# Shaping a minibinder against an ArsR family regulator

Target sequence: MSIQLIFEALASPVRRKILAYVAHHEMNAGDIAARFDMSKPSISQHLQLLEHAGLVASEKRGKYVYYRQVSDTLANSLTGFVQDICPIGAPLRRESAENARKAQEKDGGAASDQGSDINTPDQPPPNRG

Starting binder sequence: NEEEEEEEIEFLRRIIEYAKSIKEILERIIERIERAIEALDNSEDNSEATRELKERLKKRIELFKSQYEVVDAFYRDLKEELRELEAQ

In silico complex, binder last:
Amino acid sequence: MSIQLIFEALASPVRRKILAYVAHHEMNAGDIAARFDMSKPSISQHLQLLEHAGLVASEKRGKYVYYRQVSDTLANSLTGFVQDICPIGAPLRRESAENARKAQEKDGGAASDQGSDINTPDQPPPNRG
Amino acid sequence: NEEEEEEEIEFLRRIIEYAKSIKEILERIIERIERAIEALDNSEDNSEATRELKERLKKRIELFKSQYEVVDAFYRDLKEELRELEAQ
């Protein structure tokens, strides 16, 4: 269910821009409204949707409410999603593919399992730390 | 400004990778359920327990397929948006 809320919150280009902006800045609703040339009630509605999905958090500081991005929500929801479907799909976690690559350093036998069949190679970015 | 556009692009890429991860999980579980249903269909076990299991798997797979369609549409929309931003 939290996956549904997250996708619904992220469906709006305006909400995605708000999230990107507050990733590095804690801002009150007035400052955000001025940045996007929108009314405070409109921005407040977007922020409520984002907060309901767990993508932003708010804190009252004096007479203003400040918002910040909750940056680990996406990763946590992905882990929760895998666990929610666990009865059938627990070994399909994305981290299992990464762990299999690390396990190759101990045992070369895992080389035949690149976390994928050869037919559709998963092409993540070249530089994975 | 330029830095704000780069932040938007980087965040959009994070969302795209998130959606891709969900799609991949759904693809694998759907494939496993399809194989399980096929195995039950090829079995000559016509017990009520087998029939009930097949019906539960059919209901679960339809839910996962519905979720996949929603996430896939979202993923494609975001990739198009990214292409438009990078072309500016």

The target was a DNA-binding transcriptional regulator of the ArsR family, from Pseudomonadota, and the binder was an 88-residue minibinder. All structures and binding outcomes were computed, not measured.

The site was mostly helical. Target residues I3, I6, F7, L10, L74, L78, F81 and V82 formed a hydrophobic surface, while target R16, K17 and R35 supplied positive charge. The binder's first helix made most of the contacts, supported by its second.

## Variant 1: E8K and I25Q

In the binder's first helix, E8 lay against target K17, and I25 against target F81 and V82. Looking at E8K with I25Q, the predicted binding verdict was strongly unfavorable, and the starting design remained the incumbent.

No reliable bound arrangement emerged. Lysine may have been repelled by target K17, or glutamine may have been too polar for its hydrophobic surroundings.

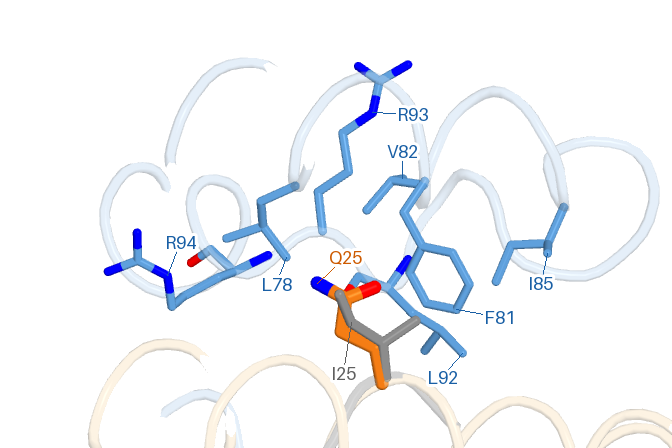
I25Q is overlaid on the earlier pose near target L78, F81, V82 and I85, with the old side chain gray, the new one orange and target residues blue. These views use one predicted model apiece and draw its polar contacts as dashes; only those that persist from model to model count as bonds in the text.

## Variant 2: E8W and I22W

Tryptophan replaced both binder E8, beside target K17, and binder I22, which touched target I3, F7, L78 and F81. Introduced into this binder, the pair was a setback for predicted binding and was dropped.

Binder W8 reached target R16, K17 and A20, and W22 kept the isoleucine's partners. However, the binder shifted and its I15 lost target R16, suggesting that one or both rings were hard to accommodate.

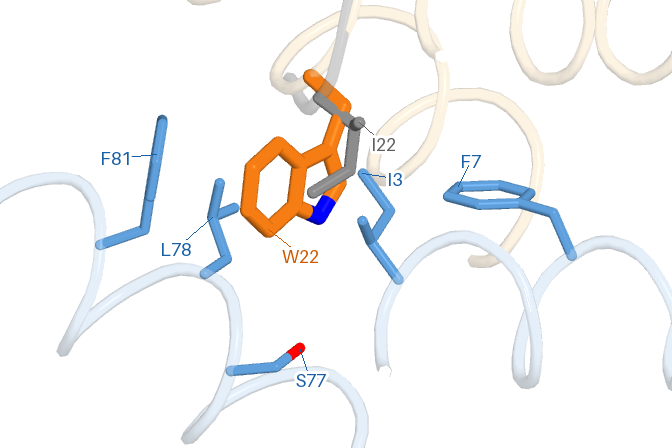
I22W is shown with target I3, F7, L78 and F81, the old binder overlaid on the new pose.

## Variant 3: F74R

Binder F74, in the second helix, rested on target F7 and L10. F74R was expected to lower affinity for the target sharply, so the incumbent stayed.

The variant could not be placed with confidence. This lone edit put a charge where an aromatic ring had covered hydrophobic side chains, probably sacrificing packing while adding the cost of stripping water from arginine.

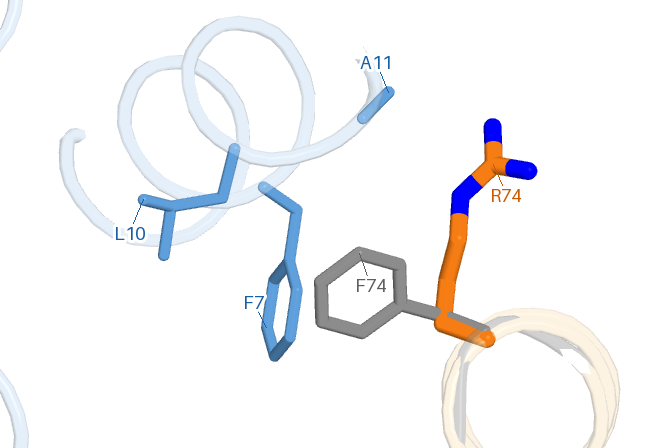
F74R is overlaid on the earlier pose beside target F7, L10 and A11.

## Variant 4: E8D and F74L

These edits shortened binder E8, next to target K17, and exchanged the binder's F74 ring, on target F7 and L10, for leucine. The computed verdict on binding was strongly unfavorable, and neither was kept.

There was no dependable complex to inspect. Hydrophobicity alone may not replace the flat ring, although the shorter acid could also have been responsible.

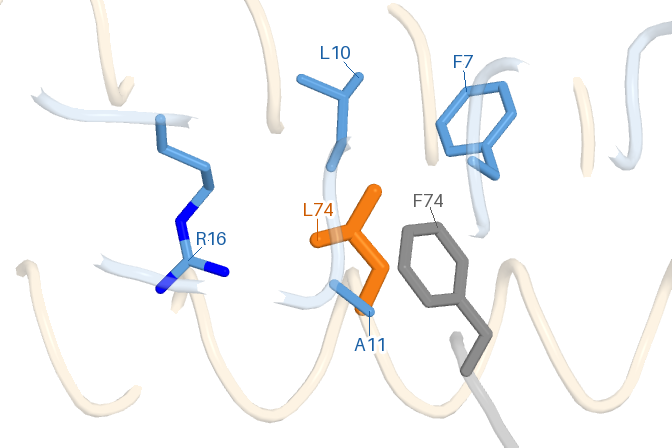
F74L is shown with target F7, L10, A11 and R16.

## Variant 5: R28L and F74A

Binder R28 had no lasting contact with the target, whereas binder F74 covered target F7 and L10. Together, R28L and F74A were a setback for modelled binding and were discarded.

Binder L28 remained unengaged, and A74 touched only target F7. The binder moved, and its Y18 lost target I6, F7 and a hydrogen bond to S77. The missing ring may therefore have helped to seat the first helix too.

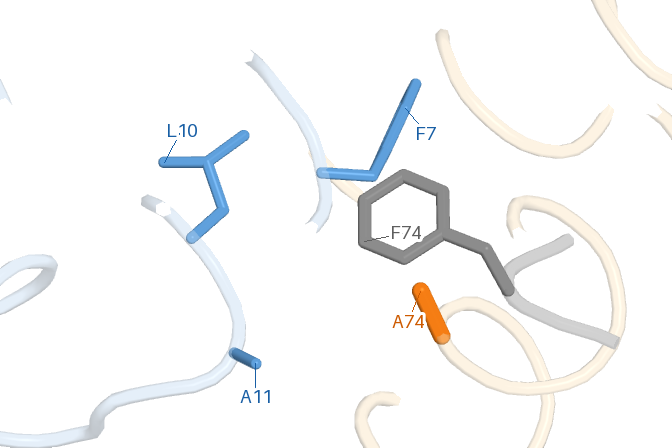
F74A is shown with target F7, L10 and A11.

## Variant 6: I25Y and I29L

Binder I25 touched target F81 and V82, and binder I29, a turn further along, touched target I88. I25Y with I29L was expected to lower affinity, leaving the incumbent in place.

Binder Y25 met target L78 and V82 but not F81, while L29 found no steady partner. The pose changed, and binder Y18 again lost target I6, F7 and S77. Tyrosine was plausibly too bulky here, though its effect was not isolated.

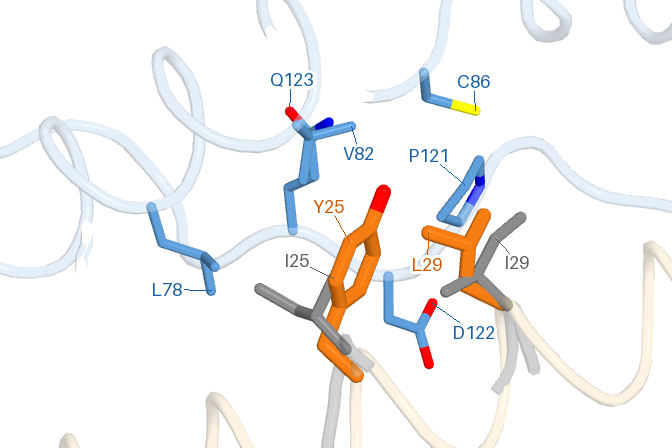
I25Y and I29L are shown with target L78, V82 and C86, the old binder overlaid on the new pose.

## Variant 7: L12F and F74Y

Binder L12 only grazed target R16, while binder F74 sat on target F7 and L10. Looking at L12F with F74Y, the predicted verdict was strongly unfavorable, and both were dropped.

No trustworthy pose was found. Tyrosine's hydroxyl may have lacked a partner on this nonpolar patch, or the new ring at binder position 12 may have crowded target R16.

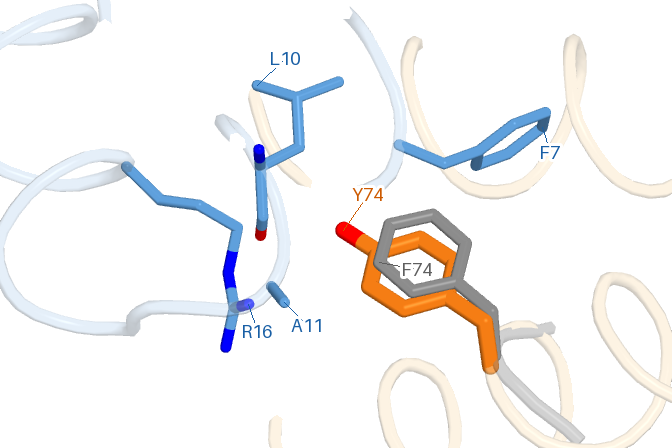
F74Y is overlaid on the earlier pose beside target F7, L10, A11 and R16.

## Variant 8: F11Y, I25Q and E81D

Binder F11 contacted target L19 and A20, binder I25 contacted target F81 and V82, and binder E81 formed a salt bridge with target R16. Introduced together, F11Y, I25Q and E81D were a large setback for predicted binding and were not retained.

The binder's placement was uncertain. Two edits added polarity at hydrophobic contacts and the third shortened a salt-bridging side chain, so any of them could have contributed.

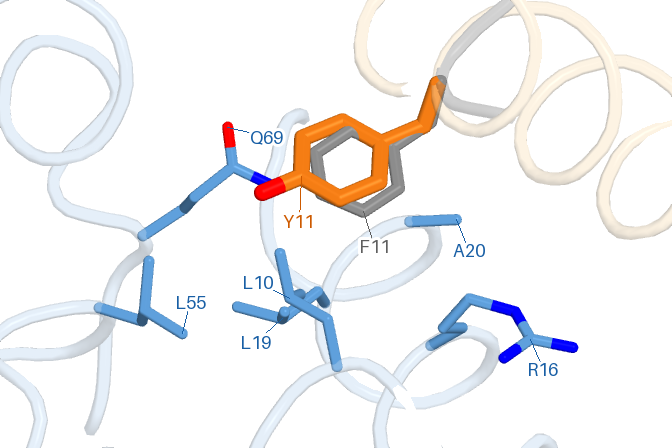
F11Y is shown with target R16, L19, A20 and Q69.

## Variant 9: E24Y

Binder E24, in the first helix, made no persistent contact with the target. E24Y was expected to leave affinity about intact, and the incumbent was kept.

The tyrosine found no steady partner either. Even a large chemical change probably mattered little because this position lay outside the interface.

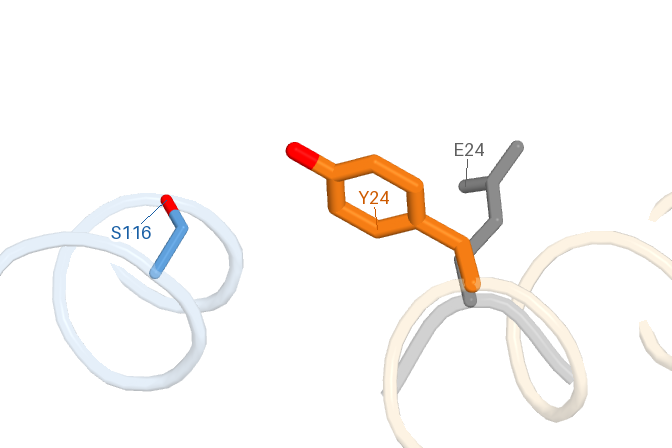
E24Y is shown with target S116, the old binder overlaid on the new pose.

## Variant 10: F11L

The ring of binder F11 lay against target L19 and A20. Looking at F11L, the predicted binding verdict was favorable, and this variant became the incumbent.

Binder L11 kept both partners and added target R16. As the pose adjusted, binder E7 gained a hydrogen bond to target H24, and binder A19 met target F7. The smaller, branched side chain probably let the helix settle more closely while staying hydrophobic.

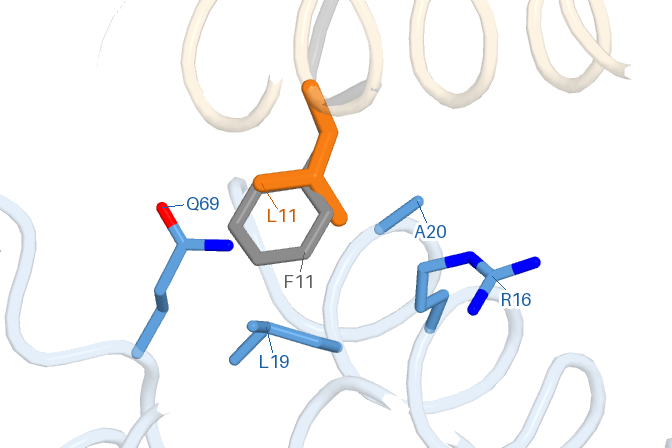
F11L is shown with target R16, L19, A20 and Q69, the old binder overlaid on the new pose.

## Variant 11: I15M, F74N and L78F

Binder I15 touched target L10 and R16, binder F74 touched target F7 and L10, and binder L78 touched target R16. Introduced into the new incumbent, I15M, F74N and L78F were a large setback for computed binding and were discarded.

Binder M15 kept its partners and F78 added target L10, but N74 held only target F7. The binder shifted, and its Y18 traded target I6, F7 and S77 for A75. The resemblance to variant 5 suggests that losing binder F74 contributed.

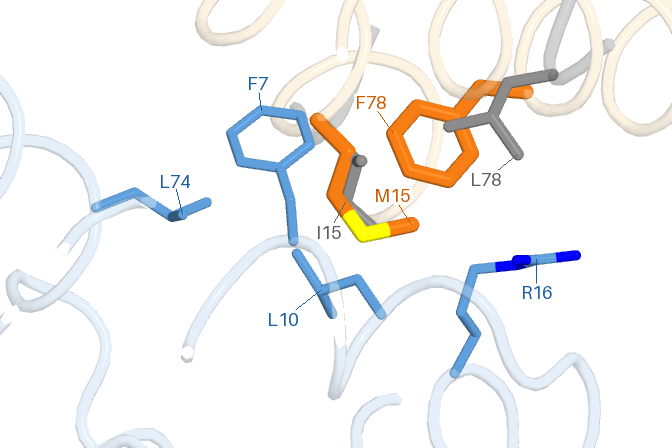
I15M and L78F are shown with target F7, L10, R16 and L74.

## Variant 12: E8L, Y18F and E27Q

Binder E8 touched target K17, and binder E27 had no regular partner. Binder Y18 sat among target I6, F7, L74 and L78 and hydrogen-bonded to target S77. E8L, Y18F and E27Q were expected to raise affinity, and all three joined F11L in the incumbent.

Binder L8 lay on target R16 and A20, and binder E7 also reached A20. Binder F18 gave up the hydrogen bond but gained target I3, which binder I22 lost. Better nonpolar packing at binder position 8, 18 or both is a likely explanation, since a partly buried hydrogen bond does not always repay the cost of shedding water.

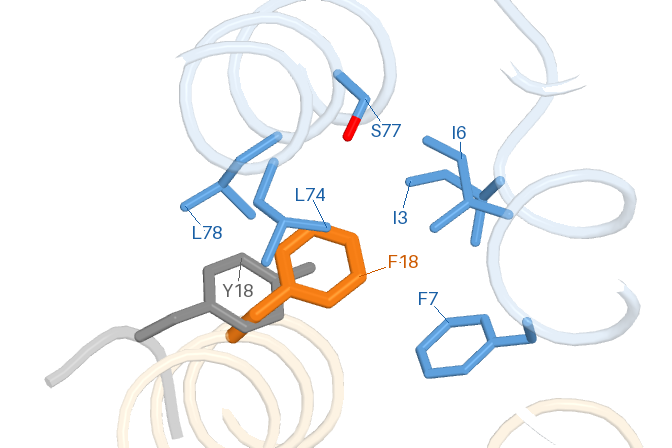
Y18F is shown with target I3, I6, F7, L74, S77 and L78.

## Variant 13: I25L

Binder I25 still rested against target F81 and V82. Introduced into this binder, I25L was a neutral change for predicted binding and was not carried forward.

Leucine kept the same partners, although binder L8 lost target A20. The patch apparently accepted either branching pattern in a hydrophobic side chain of this size.

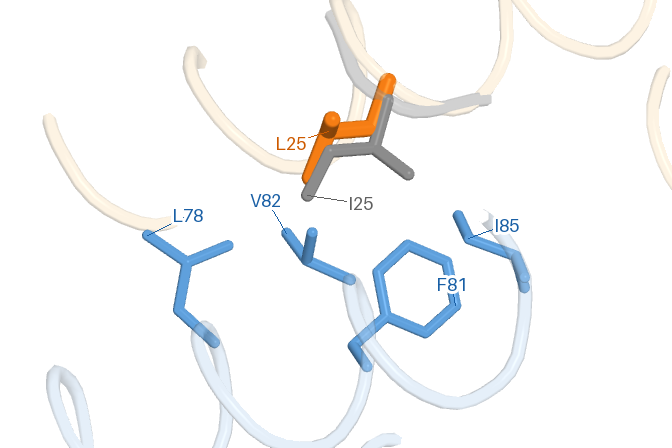
I25L is shown with target L78, F81, V82 and I85, the old binder overlaid on the new pose.

## Variant 14: E4D and I22V

Binder E4 touched target Y21 and formed a salt bridge with target R35, while binder I22 contacted target F7, L78 and F81. E4D with I22V was expected to raise affinity, and the pair entered the incumbent.

Binder D4 preserved both interactions, and V22 kept target F7 and F81 but lost L78. These contacts do not explain the gain, and neither edit can be credited alone.

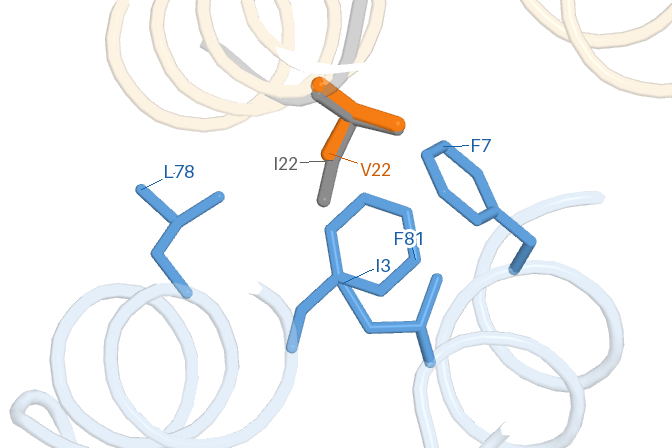
I22V is shown with target I3, F7, L78 and F81, the old binder overlaid on the new pose.

## Variant 15: I25A and L78V

Binder I25 lay on target F81 and V82, and binder L78 on target R16. Looking at I25A with L78V, the modelled binding verdict was favorable, and both edits were carried forward.

Binder A25 touched only target F81, and V78 stayed on target R16. The binder repositioned, bringing its L12 against target R16, its D77 into a salt bridge with that arginine, and its F74 onto target A11. In exchange, binder E7 lost target A20 and its hydrogen bond to H24, and binder L8 lost target R16. Smaller side chains may have allowed a better overall seating.

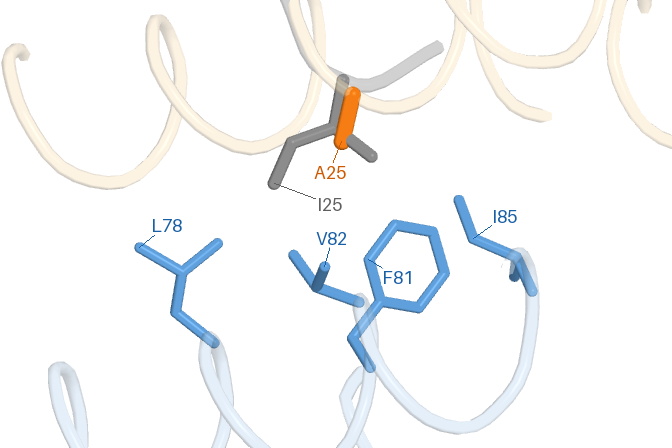
I25A is shown with target L78, F81, V82 and I85.

## Variant 16: R14K and F74P

Binder R14 hydrogen-bonded to target Q69, and binder F74 covered target F7, L10 and A11. Introduced together, R14K and F74P were a setback for predicted binding, so the incumbent stood.

Binder K14 had no stable partner, and P74 missed target L10. In the altered pose, binder E7 and L8 recovered the contacts lost in variant 15, but binder V22 left target F7. The lost hydrogen bond, the missing aromatic ring and proline's tendency to disrupt helices could each have mattered.

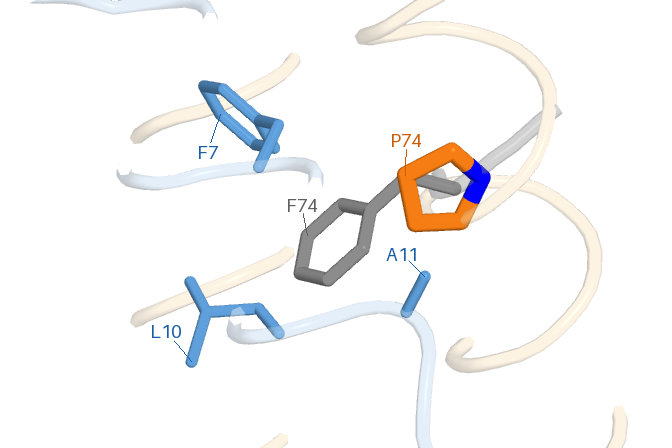
F74P is shown with target F7, L10 and A11, the old binder overlaid on the new pose.

## Variant 17: A19L and S21A

Binder A19 just brushed target F7, and binder S21 lay against target L78. A19L with S21A was expected to lower affinity greatly, and neither edit was kept.

Binder L19 now pressed on target F7, A21 retained target L78, and binder E7 gained target A20. The contacts leave the loss unexplained, although leucine may have crowded a tight space.

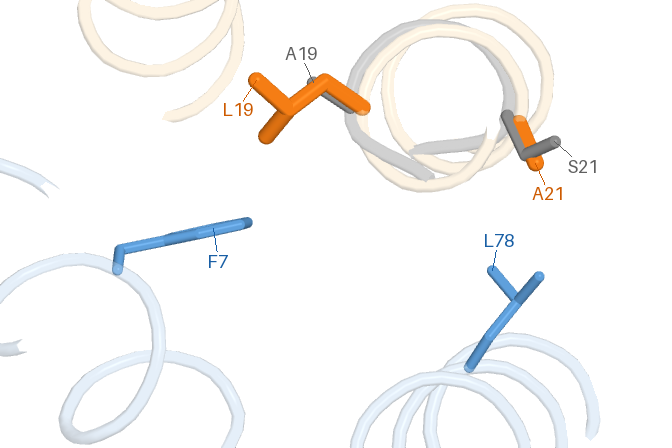
S21A and A19L are shown with target F7 and L78, the old binder overlaid on the new pose.

## The final design

The best design overall was variant 15, carrying E4D, E8L, F11L, Y18F, I22V, I25A, E27Q and L78V. Its predicted binding was far better than that of the starting design, and its interface was modelled with confidence.

Final binder sequence: NEEDEEELIELLRRIIEFAKSVKEALQRIIERIERAIEALDNSEDNSEATRELKERLKKRIELFKSQYEVVDAFYRDVKEELRELEAQ

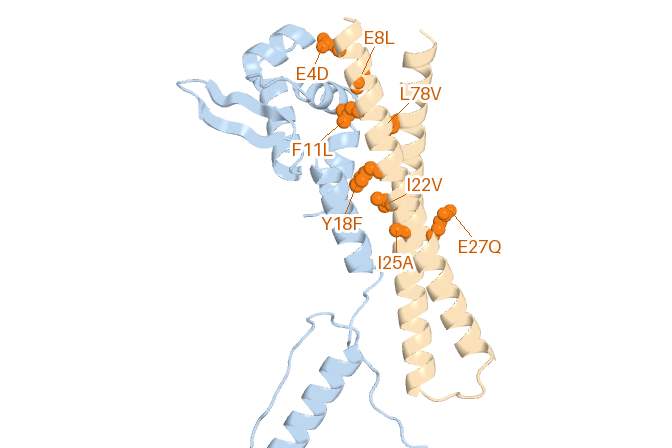
The final complex is shown with the target pale blue, the binder pale orange and the side chains that differ from the start as orange spheres.

## What this target wants from a binder

The predictions favored a hydrophobic core around target F7, with phenylalanine at binder positions 18 and 74, supported by binder I15, V22 and V71. Every variant that replaced binder F74 fared worse, though only arginine was tested alone. Against target L19 and A20, leucine was preferred to phenylalanine at binder position 11. Binder L8, F18, V22, A25 and V78 all arrived in combinations, so their individual merits are less certain. Binder L26, I29 and F64 extended the nonpolar surface over target F81 and I85.

Around this core, the favored design paired an acid at binder position 4 with target R35, acids at binder positions 77 and 81 with target R16, and binder R14 with target Q69.

The predictions disfavored variants carrying leucine at binder position 19, tryptophan at 22, or glutamine or tyrosine at 25, each tested alongside other edits. On balance, they favored keeping the two phenylalanines and the salt bridges, and placing compact nonpolar side chains where the first helix passed target F7 and F81.